The site on this Bacillales ribosomal subunit interface protein posed a mixed chemical problem. Its helices and neighbouring loops and strands set tyrosines and aliphatic side chains among many acidic groups and some lysines, so a binder had to cover nonpolar surface while accommodating the charges around it.

Target sequence: MIRFEIHGDNLTITDAIRNYIEEKIGKLERYFNDVPNAVAHVKVKTYSNSATKIEVTIPLKNVTLRAEERNDDLYAGIDLINNKLERQVSKI

Starting nanobody: QVQLQESGGGLVQAGGSLRLSCAASGNTSGIAFMGWYRQAPGKEREFVAGIVRSDTFYADSVKGRFTISRDNAKNTVYLQMNSLKPEDTAVYYCAADDYRLFREYWGQGTQVTVSS

Computed backbone of the complex, before any changes:
Amino acid sequence: MIRFEIHGDNLTITDAIRNYIEEKIGKLERYFNDVPNAVAHVKVKTYSNSATKIEVTIPLKNVTLRAEERNDDLYAGIDLINNKLERQVSKI
Amino acid sequence: QVQLQESGGGLVQAGGSLRLSCAASGNTSGIAFMGWYRQAPGKEREFVAGIVRSDTFYADSVKGRFTISRDNAKNTVYLQMNSLKPEDTAVYYCAADDYRLFREYWGQGTQVTVSS
């Protein structure tokens, strides 16, 4: 079960955004056979030009998964982050 | 700038079905998420179902019984509720999230009452 610690820098993370992060990235637990209670650290930051940066860090026993993405569409950014993390974890 | 109009609530016997609708109007260009939450008396509002593009998400308590769908041409989201239980009794709220403004829009709510 992945626990989520989600932080918005100078912005409020809506319930919709929180749920989408948890549902999308939470499915990575199917690859975490030996890490019960993993914690995903999520940081979301906006810039003056409407771009949004998302950073996700998941410390595991022998590796730390990390991805970041900058995107005008936060939901598209979350999708891209998930793809990057999935590629990392599938190689373990 | 976004208005949400819910419909379809009402009284139904346990085992019955209802279909909720939520139409979005106004400036919907930044709306990626649409979904449903519910609040029973004396309880906190809880997530029910959501849709982003073609991805659908459900609370565990409704999986297999509720189905969310979206008609993009009408900017309308639907919640088909089957096999209703008294525990499903709540005010159901439509929600939409604007990813550009980080703003969540809410409908006024529609009452669903499931009698045993």
């Amino acid at each position: 079960m992945i626990r989520f610690e989600i932080h918005g820098d100078n912005l409020t993370i809506t319930d919709a955004i929180r749920n989408y992060i948890e549902e999308k990235i939470g499915k990575l637990e199917r690859y975490f056979n030996d890490v019960p209670n993993a914690v995903a650290h999520v940081k979301v930051k906006t810039y003056s030009n409407s771009a949004t940066k998302i950073e996700v860090t998941i410390p595991l026993k022998n590796v730390t998964l990390r991805a970041e993405e900058r995107n005008d569409d936060l939901y598209a950014g979350i999708d891209l982050i998930n793809n990057k993390l999935e590629r990392q974890v599938s190689k373990i | 700038q976004v208005q949400l109009q819910e419909s379809g609530g009402g009284l139904v016997q346990a085992g019955g079905s209802l279909r909720l609708s939520c139409a979005a109007s106004g400036n919907t260009s930044g709306i990626a998420f649409m979904g449903w939450y519910r609040q029973a008396p004396g309880k906190e509002r809880e997530f029910v179902a959501g849709i982003v593009r073609s991805d659908t998400f459900y609370a565990d308590s409704v999986k297999g019984r509720f189905t969310i769908s979206r008609d993009n041409a009408k900017n309308t989201v639907y919640l088909q509720m089957n096999s209703l239980k008294p525990e499903d009794t709540a005010v159901y709220y439509c929600a939409a999230d604007d990813y550009r403004l980080f703003r969540e829009y809410w409908g006024q709510g529609t009452q669903v009452t499931v009698s045993s």

All structures and binding outcomes here came from computation, not experiment. Numbering runs sequentially along each chain, without an antibody scheme. Every mutation was made in the nanobody, on the best design so far, called the current lead.

## Design 1: F33I

F33I was predicted to impair binding severely. Phe33 in CDR1 had rested against target Ala16 and Tyr75, and with isoleucine no reliable complex emerged. A branched side chain probably could not replace the ring's broad, flat face.

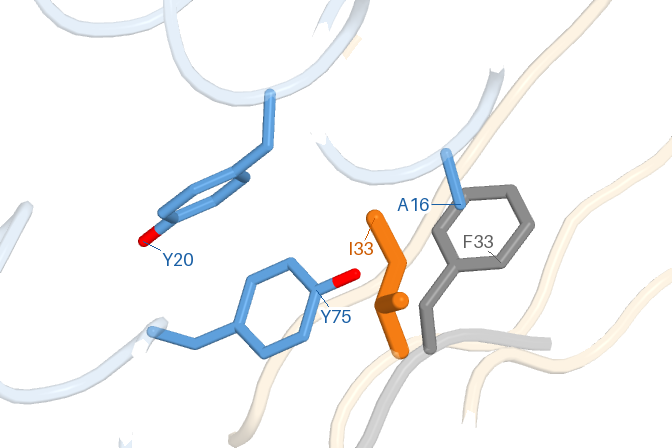
F33I near target Ala16, Tyr20 and Tyr75, with the old side chain gray, the new one orange and target residues blue. The close-ups each come from a single predicted structure, whose polar contacts are dashed; the text goes by what most predictions agree on, which may be fewer bonds.

## Design 2: T56P

T56P gave a predicted gain and became the current lead. Neither residue at this CDR2 position touched the target consistently, so contacts did not explain the result. Proline may have stiffened the loop in a useful shape.

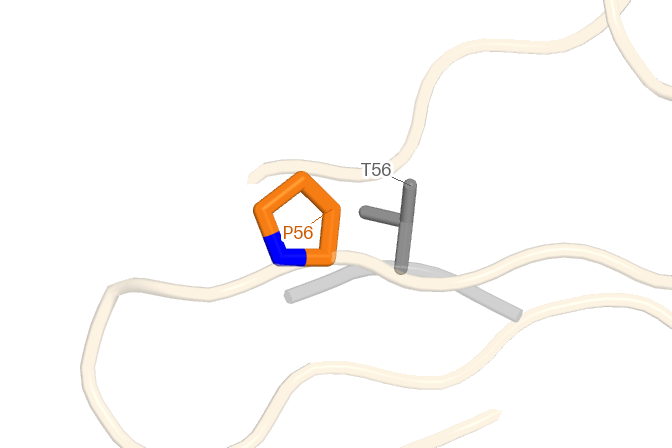
T56P, with no target residue close enough to draw.

## Design 3: V52F

With V52F, predicted affinity was much lower. Val52 in CDR2 had nestled against target Tyr20 and Tyr75, whereas the variant had no convincing placement. The space between those rings was probably too tight for phenylalanine.

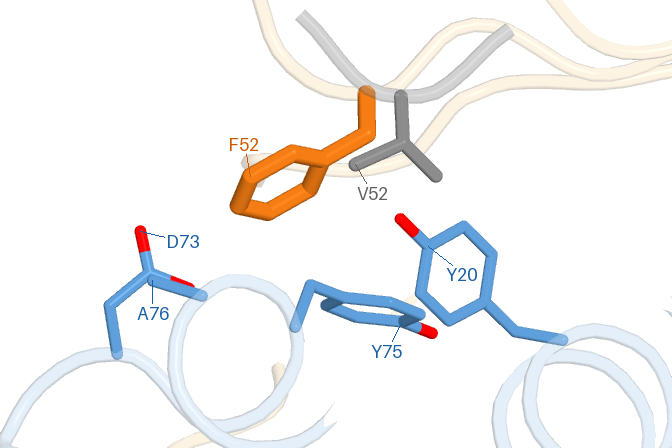
V52F beside target Tyr20, Asp73, Tyr75 and Ala76.

## Design 4: D55Y

D55Y was predicted to improve binding greatly and was carried forward. Asp55 in CDR2 had sat near the like charge of target Asp79. Tyrosine lay against target Tyr20, Glu23 and Lys24 and hydrogen-bonded to Glu23 and Lys27. It likely both relieved repulsion and covered more of the helix.

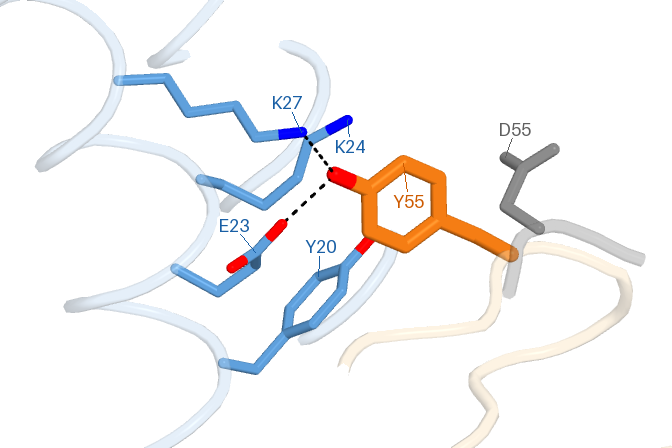
D55Y with target Tyr20, Glu23, Lys24 and Lys27.

## Design 5: E104V

E104V brought a large predicted loss. Glu104 in CDR3 had touched target Thr14 and hydrogen-bonded to the backbone of Asp15 and Ala16, despite Asp15's nearby negative charge. Valine kept only the Thr14 contact. Elsewhere, binder Tyr99 traded target Asp72 for Ile17 and Leu74, and binder Asp97 lost its packing against target Tyr75. In this background, removing the hydrogen bonds may have let the loop shift.

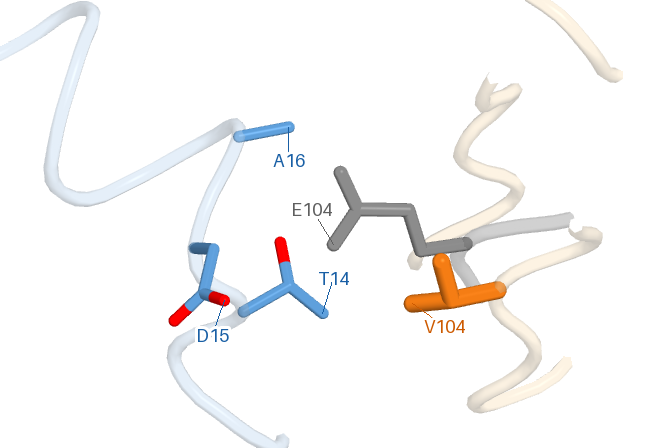
E104V near target Thr14, Asp15 and Ala16.

## Design 6: S54T

S54T was predicted to be harmless but no better, so the current lead stayed. Neither serine nor threonine at this CDR2 position had a lasting target contact, which probably left the extra methyl group little to do.

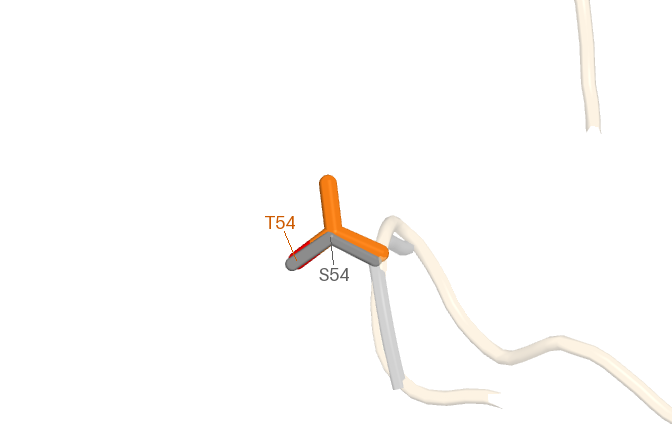
S54T, with no target residue within drawing range.

## Design 7: G30S and E104V

Together, G30S and E104V were predicted to be helpful, and both entered the current lead. Position 30 in CDR1 had no stable target contact before or after, and Val104 again touched only target Thr14. Binder Arg53 gained a salt bridge to target Asp79, and binder Arg100 a hydrogen bond to target Ser50.

Only Ser30 separated this design from design 5, so it made the difference when Val104 was present, perhaps by restricting a flexible backbone. G30S was never tried alone, leaving open whether valine contributed anything.

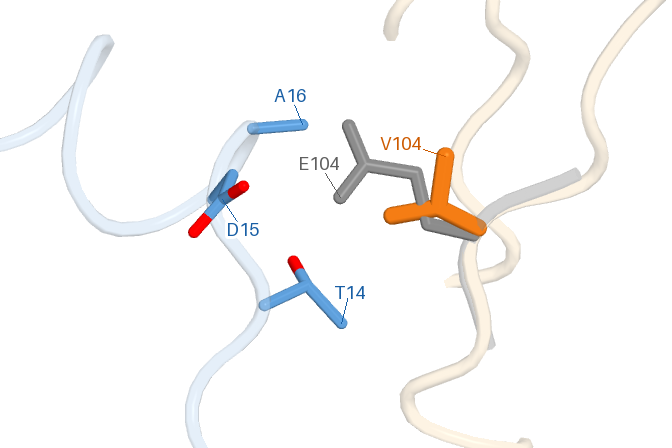
The E104V mutation of this pair, beside target Thr14, Asp15 and Ala16.

## Design 8: R53Q and Y99W

The predicted effect of R53Q with Y99W was negative. Arg53 in CDR2 had formed salt bridges with target Asp73 and Asp79, while glutamine found no steady partner. In CDR3, Trp99 kept tyrosine's contacts with target Asp72, Asp73 and Tyr75, but binder Phe102 lost touch with target Val44. Either the missing polar contacts or the bulkier ring could have been responsible.

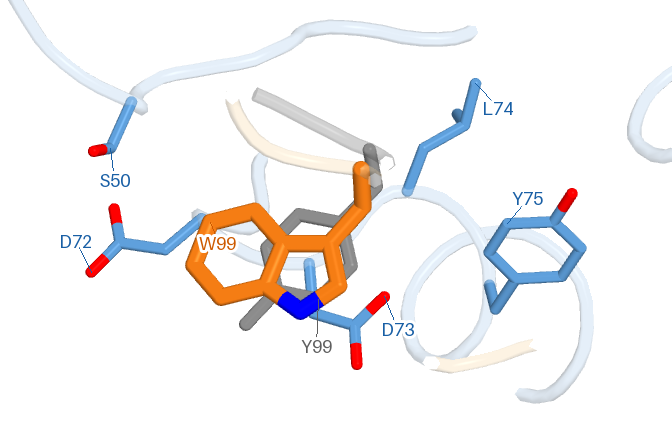
Y99W among target Ser50, Asp72, Asp73, Leu74 and Tyr75.

## Design 9: Y99N

Y99N was predicted to be very harmful. Asparagine hydrogen-bonded to target Asp73 and still touched Tyr75, but no longer reached Asp72. Binder Arg100 and Phe102 also lost their respective contacts with target Ser50 and Val44. A new hydrogen bond apparently could not make up for the ring's surface.

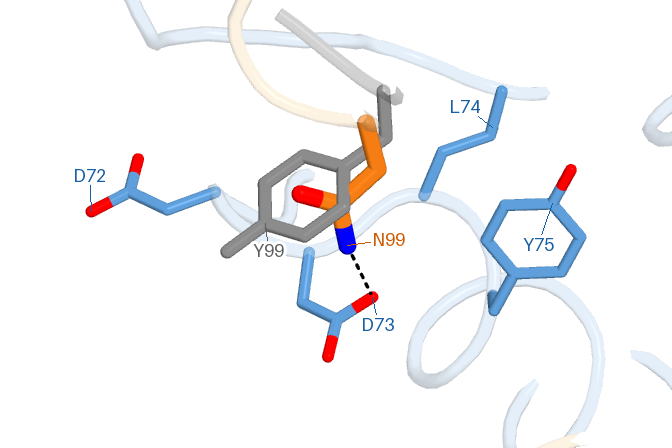
Y99N next to target Asp72, Asp73, Leu74 and Tyr75.

## Design 10: F33I and D97Y

Combining F33I with D97Y lowered predicted affinity sharply. Asp97 in CDR3 had hydrogen-bonded to target Thr14 and Tyr75 and lain against Ala16, near binder Phe33. The variant yielded no dependable complex. Because F33I alone had done the same in an earlier background, this said little about Tyr97.

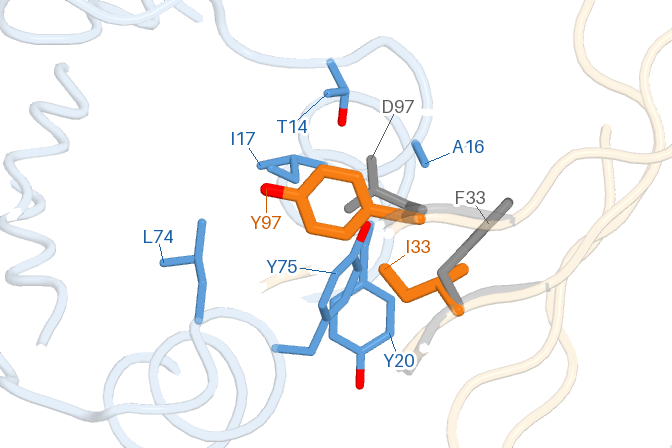
D97Y and F33I laid onto the earlier design's pose, with target Thr14, Ala16, Ile17, Tyr20, Leu74 and Tyr75.

## Design 11: Y99K

Y99K led to a steep predicted loss. Lysine touched target Asp73 and made a backbone-to-backbone hydrogen bond with Leu74, but gave up Asp72 and Tyr75 and formed no salt bridge. The interface also rearranged: binder Leu101 reached target Leu11 and Ile17, while binder Asp97 lost packing against target Thr14 and Ala16. Nearby aspartates did not appear to make positive charge a substitute for the ring.

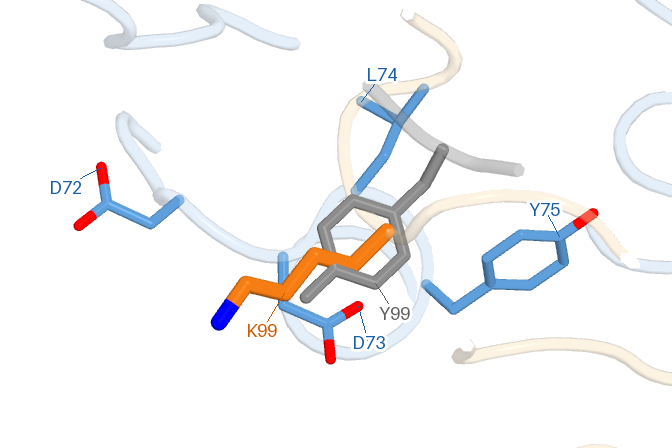
Y99K with target Asp72, Asp73, Leu74 and Tyr75.

## Design 12: R53Y

R53Y left predicted affinity about the same and was not kept. Tyrosine replaced the salt bridges to target Asp73 and Asp79 with a hydrogen bond to Asp73, and binder Arg100 lost its bond to target Ser50. Positive charge thus seemed dispensable here, at least when the replacement still engaged Asp73.

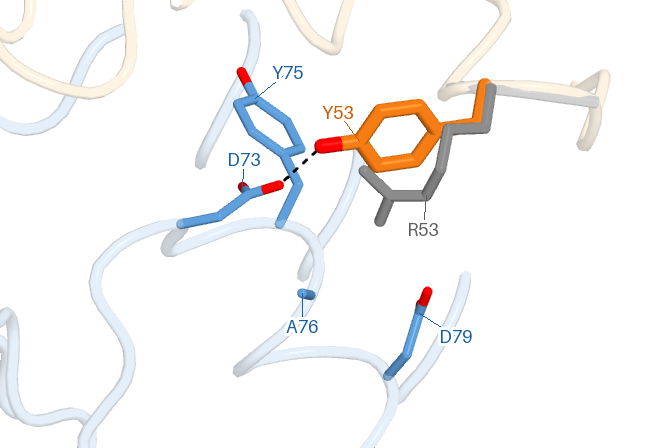
R53Y near target Asp73, Tyr75, Ala76 and Asp79.

## Design 13: Y55F and D97N

Y55F plus D97N was predicted to weaken binding drastically. The pair removed the Tyr55 hydroxyl, the likely donor to target Glu23, and neutralized Asp97, the hydrogen-bond partner of target Thr14 and Tyr75. Though both mutations nearly preserved shape, no trustworthy binding mode remained. Polar chemistry probably mattered at one or both positions.

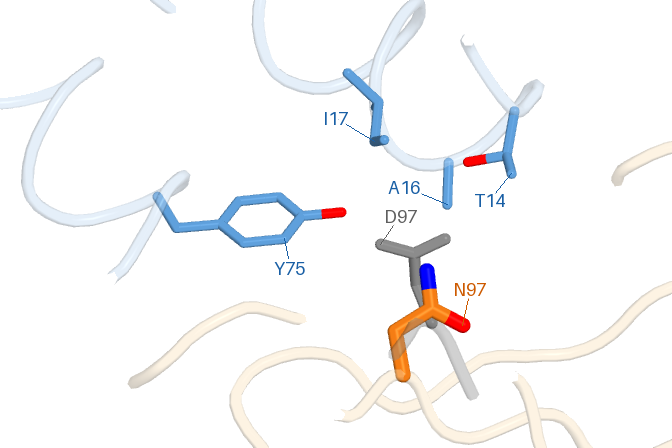
D97N beside target Thr14, Ala16, Ile17 and Tyr75.

## Design 14: F102L

For F102L, the predicted effect was strongly negative. Phe102 in CDR3 had occupied a largely nonpolar patch formed by target Leu11, Ile17, Val44, Thr46 and Leu74. With leucine, the nanobody's placement became uncertain, suggesting that hydrophobicity without the ring's size and shape was insufficient.

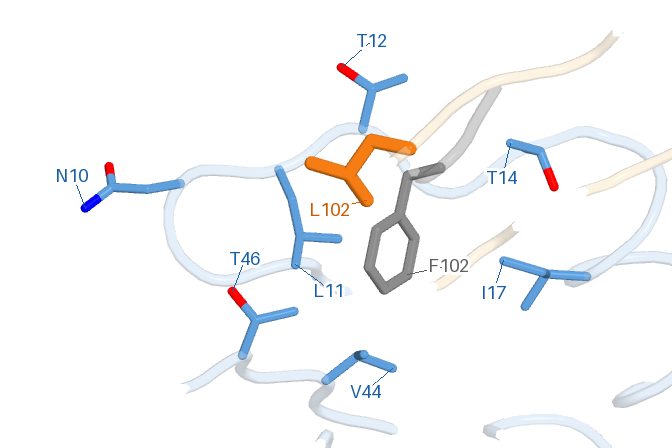
F102L laid onto the earlier design's pose, with target Leu11, Ile17, Val44 and Thr46 among the residues shown.

## Design 15: F57G

Predicted affinity fell far with F57G. Phe57 in CDR2 had covered target Asn19, Tyr20 and Glu23, and the glycine variant had no well-defined bound position. Removing the side chain presumably exposed that helix surface and may also have loosened the loop.

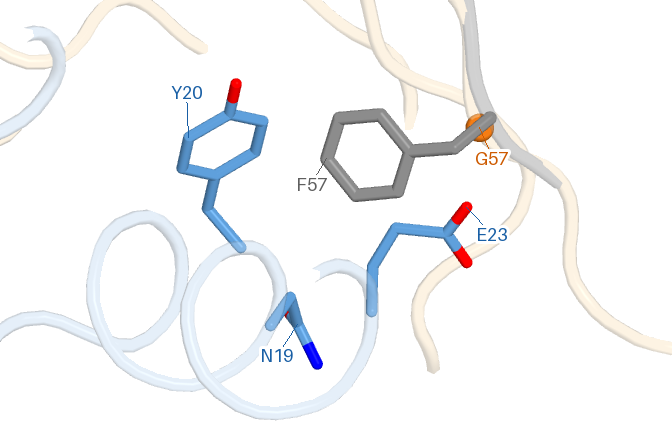
F57G laid onto the earlier design's pose, by target Asn19, Tyr20 and Glu23.

## Design 16: A32M and D97E

A32M and D97E together caused a major predicted loss. Ala32 in CDR1 and Asp97 had both touched target Tyr75, and lengthening them left no credible complex. Crowding around that ring was plausible, but neither mutation could be singled out.

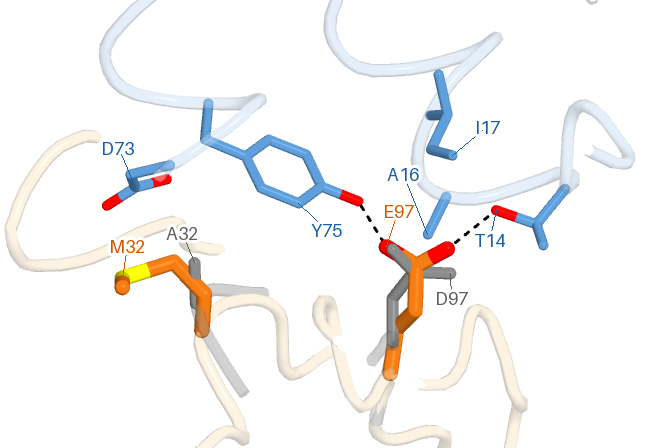
D97E and A32M near target Thr14, Ala16, Ile17, Asp73 and Tyr75.

## Design 17: V52I

V52I was predicted to impair binding substantially. Isoleucine still touched target Tyr20 and Tyr75, but binder Phe33 lost Tyr75, and framework Tyr37 lost its contacts with target Asp15 and the Ala16 backbone. As with phenylalanine, added bulk seemed to disturb a close fit.

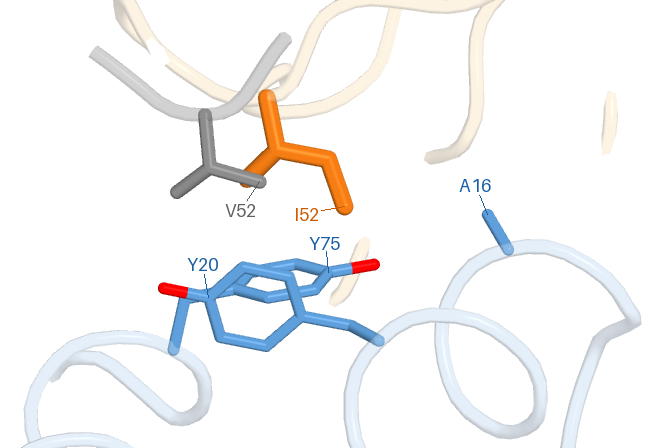
V52I with target Ala16, Tyr20 and Tyr75.

## Design 18: Y99I

Y99I made predicted affinity much lower. Isoleucine retained target Asp73 and Tyr75 but missed Asp72, and binder Phe102 again lost target Val44. Asparagine, lysine and isoleucine all failed to reach Asp72, suggesting that this position needed a broad ring.

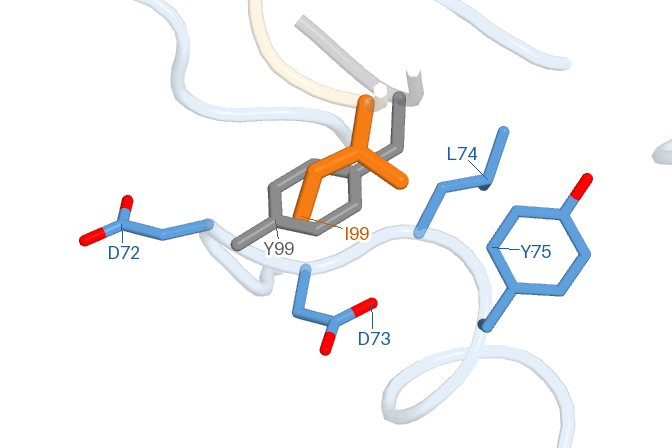
Y99I beside target Asp72, Asp73, Leu74 and Tyr75.

## What the predictions favor

The best overall was design 7, carrying G30S, D55Y, T56P and E104V, with predicted binding far better than the start and a confidently modelled interface.

Final nanobody: QVQLQESGGGLVQAGGSLRLSCAASGNTSSIAFMGWYRQAPGKEREFVAGIVRSYPFYADSVKGRFTISRDNAKNTVYLQMNSLKPEDTAVYYCAADDYRLFRVYWGQGTQVTVSS

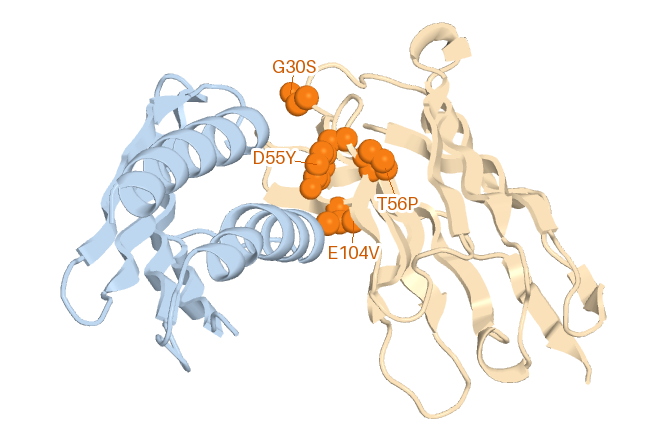
The final complex, with the target pale blue, the binder pale orange and side chains that differ from the start as orange spheres.

The predictions favored aromatic coverage: binder Phe33 against target Ala16 and Tyr75, Tyr55 and Phe57 along the helix around target Tyr20 and Glu23, Tyr99 across target Asp72, Asp73 and Tyr75, and Phe102 in the nonpolar patch around target Ile17 and Leu74. Between target Tyr20 and Tyr75, they preferred the compact Val52.

Around these, the models supported keeping binder Ala32 small and Asp97 hydrogen-bonded to target Thr14 and Tyr75, although neither was changed alone. Position 53 accepted arginine or tyrosine, both able to engage target Asp73. Pro56 and Ser30 appeared to help indirectly, and Val104 was favorable only in combination with Ser30.

The predictions argued against replacing the key rings with nonaromatic side chains, enlarging position 52, or placing an acid at position 55 near target Asp79.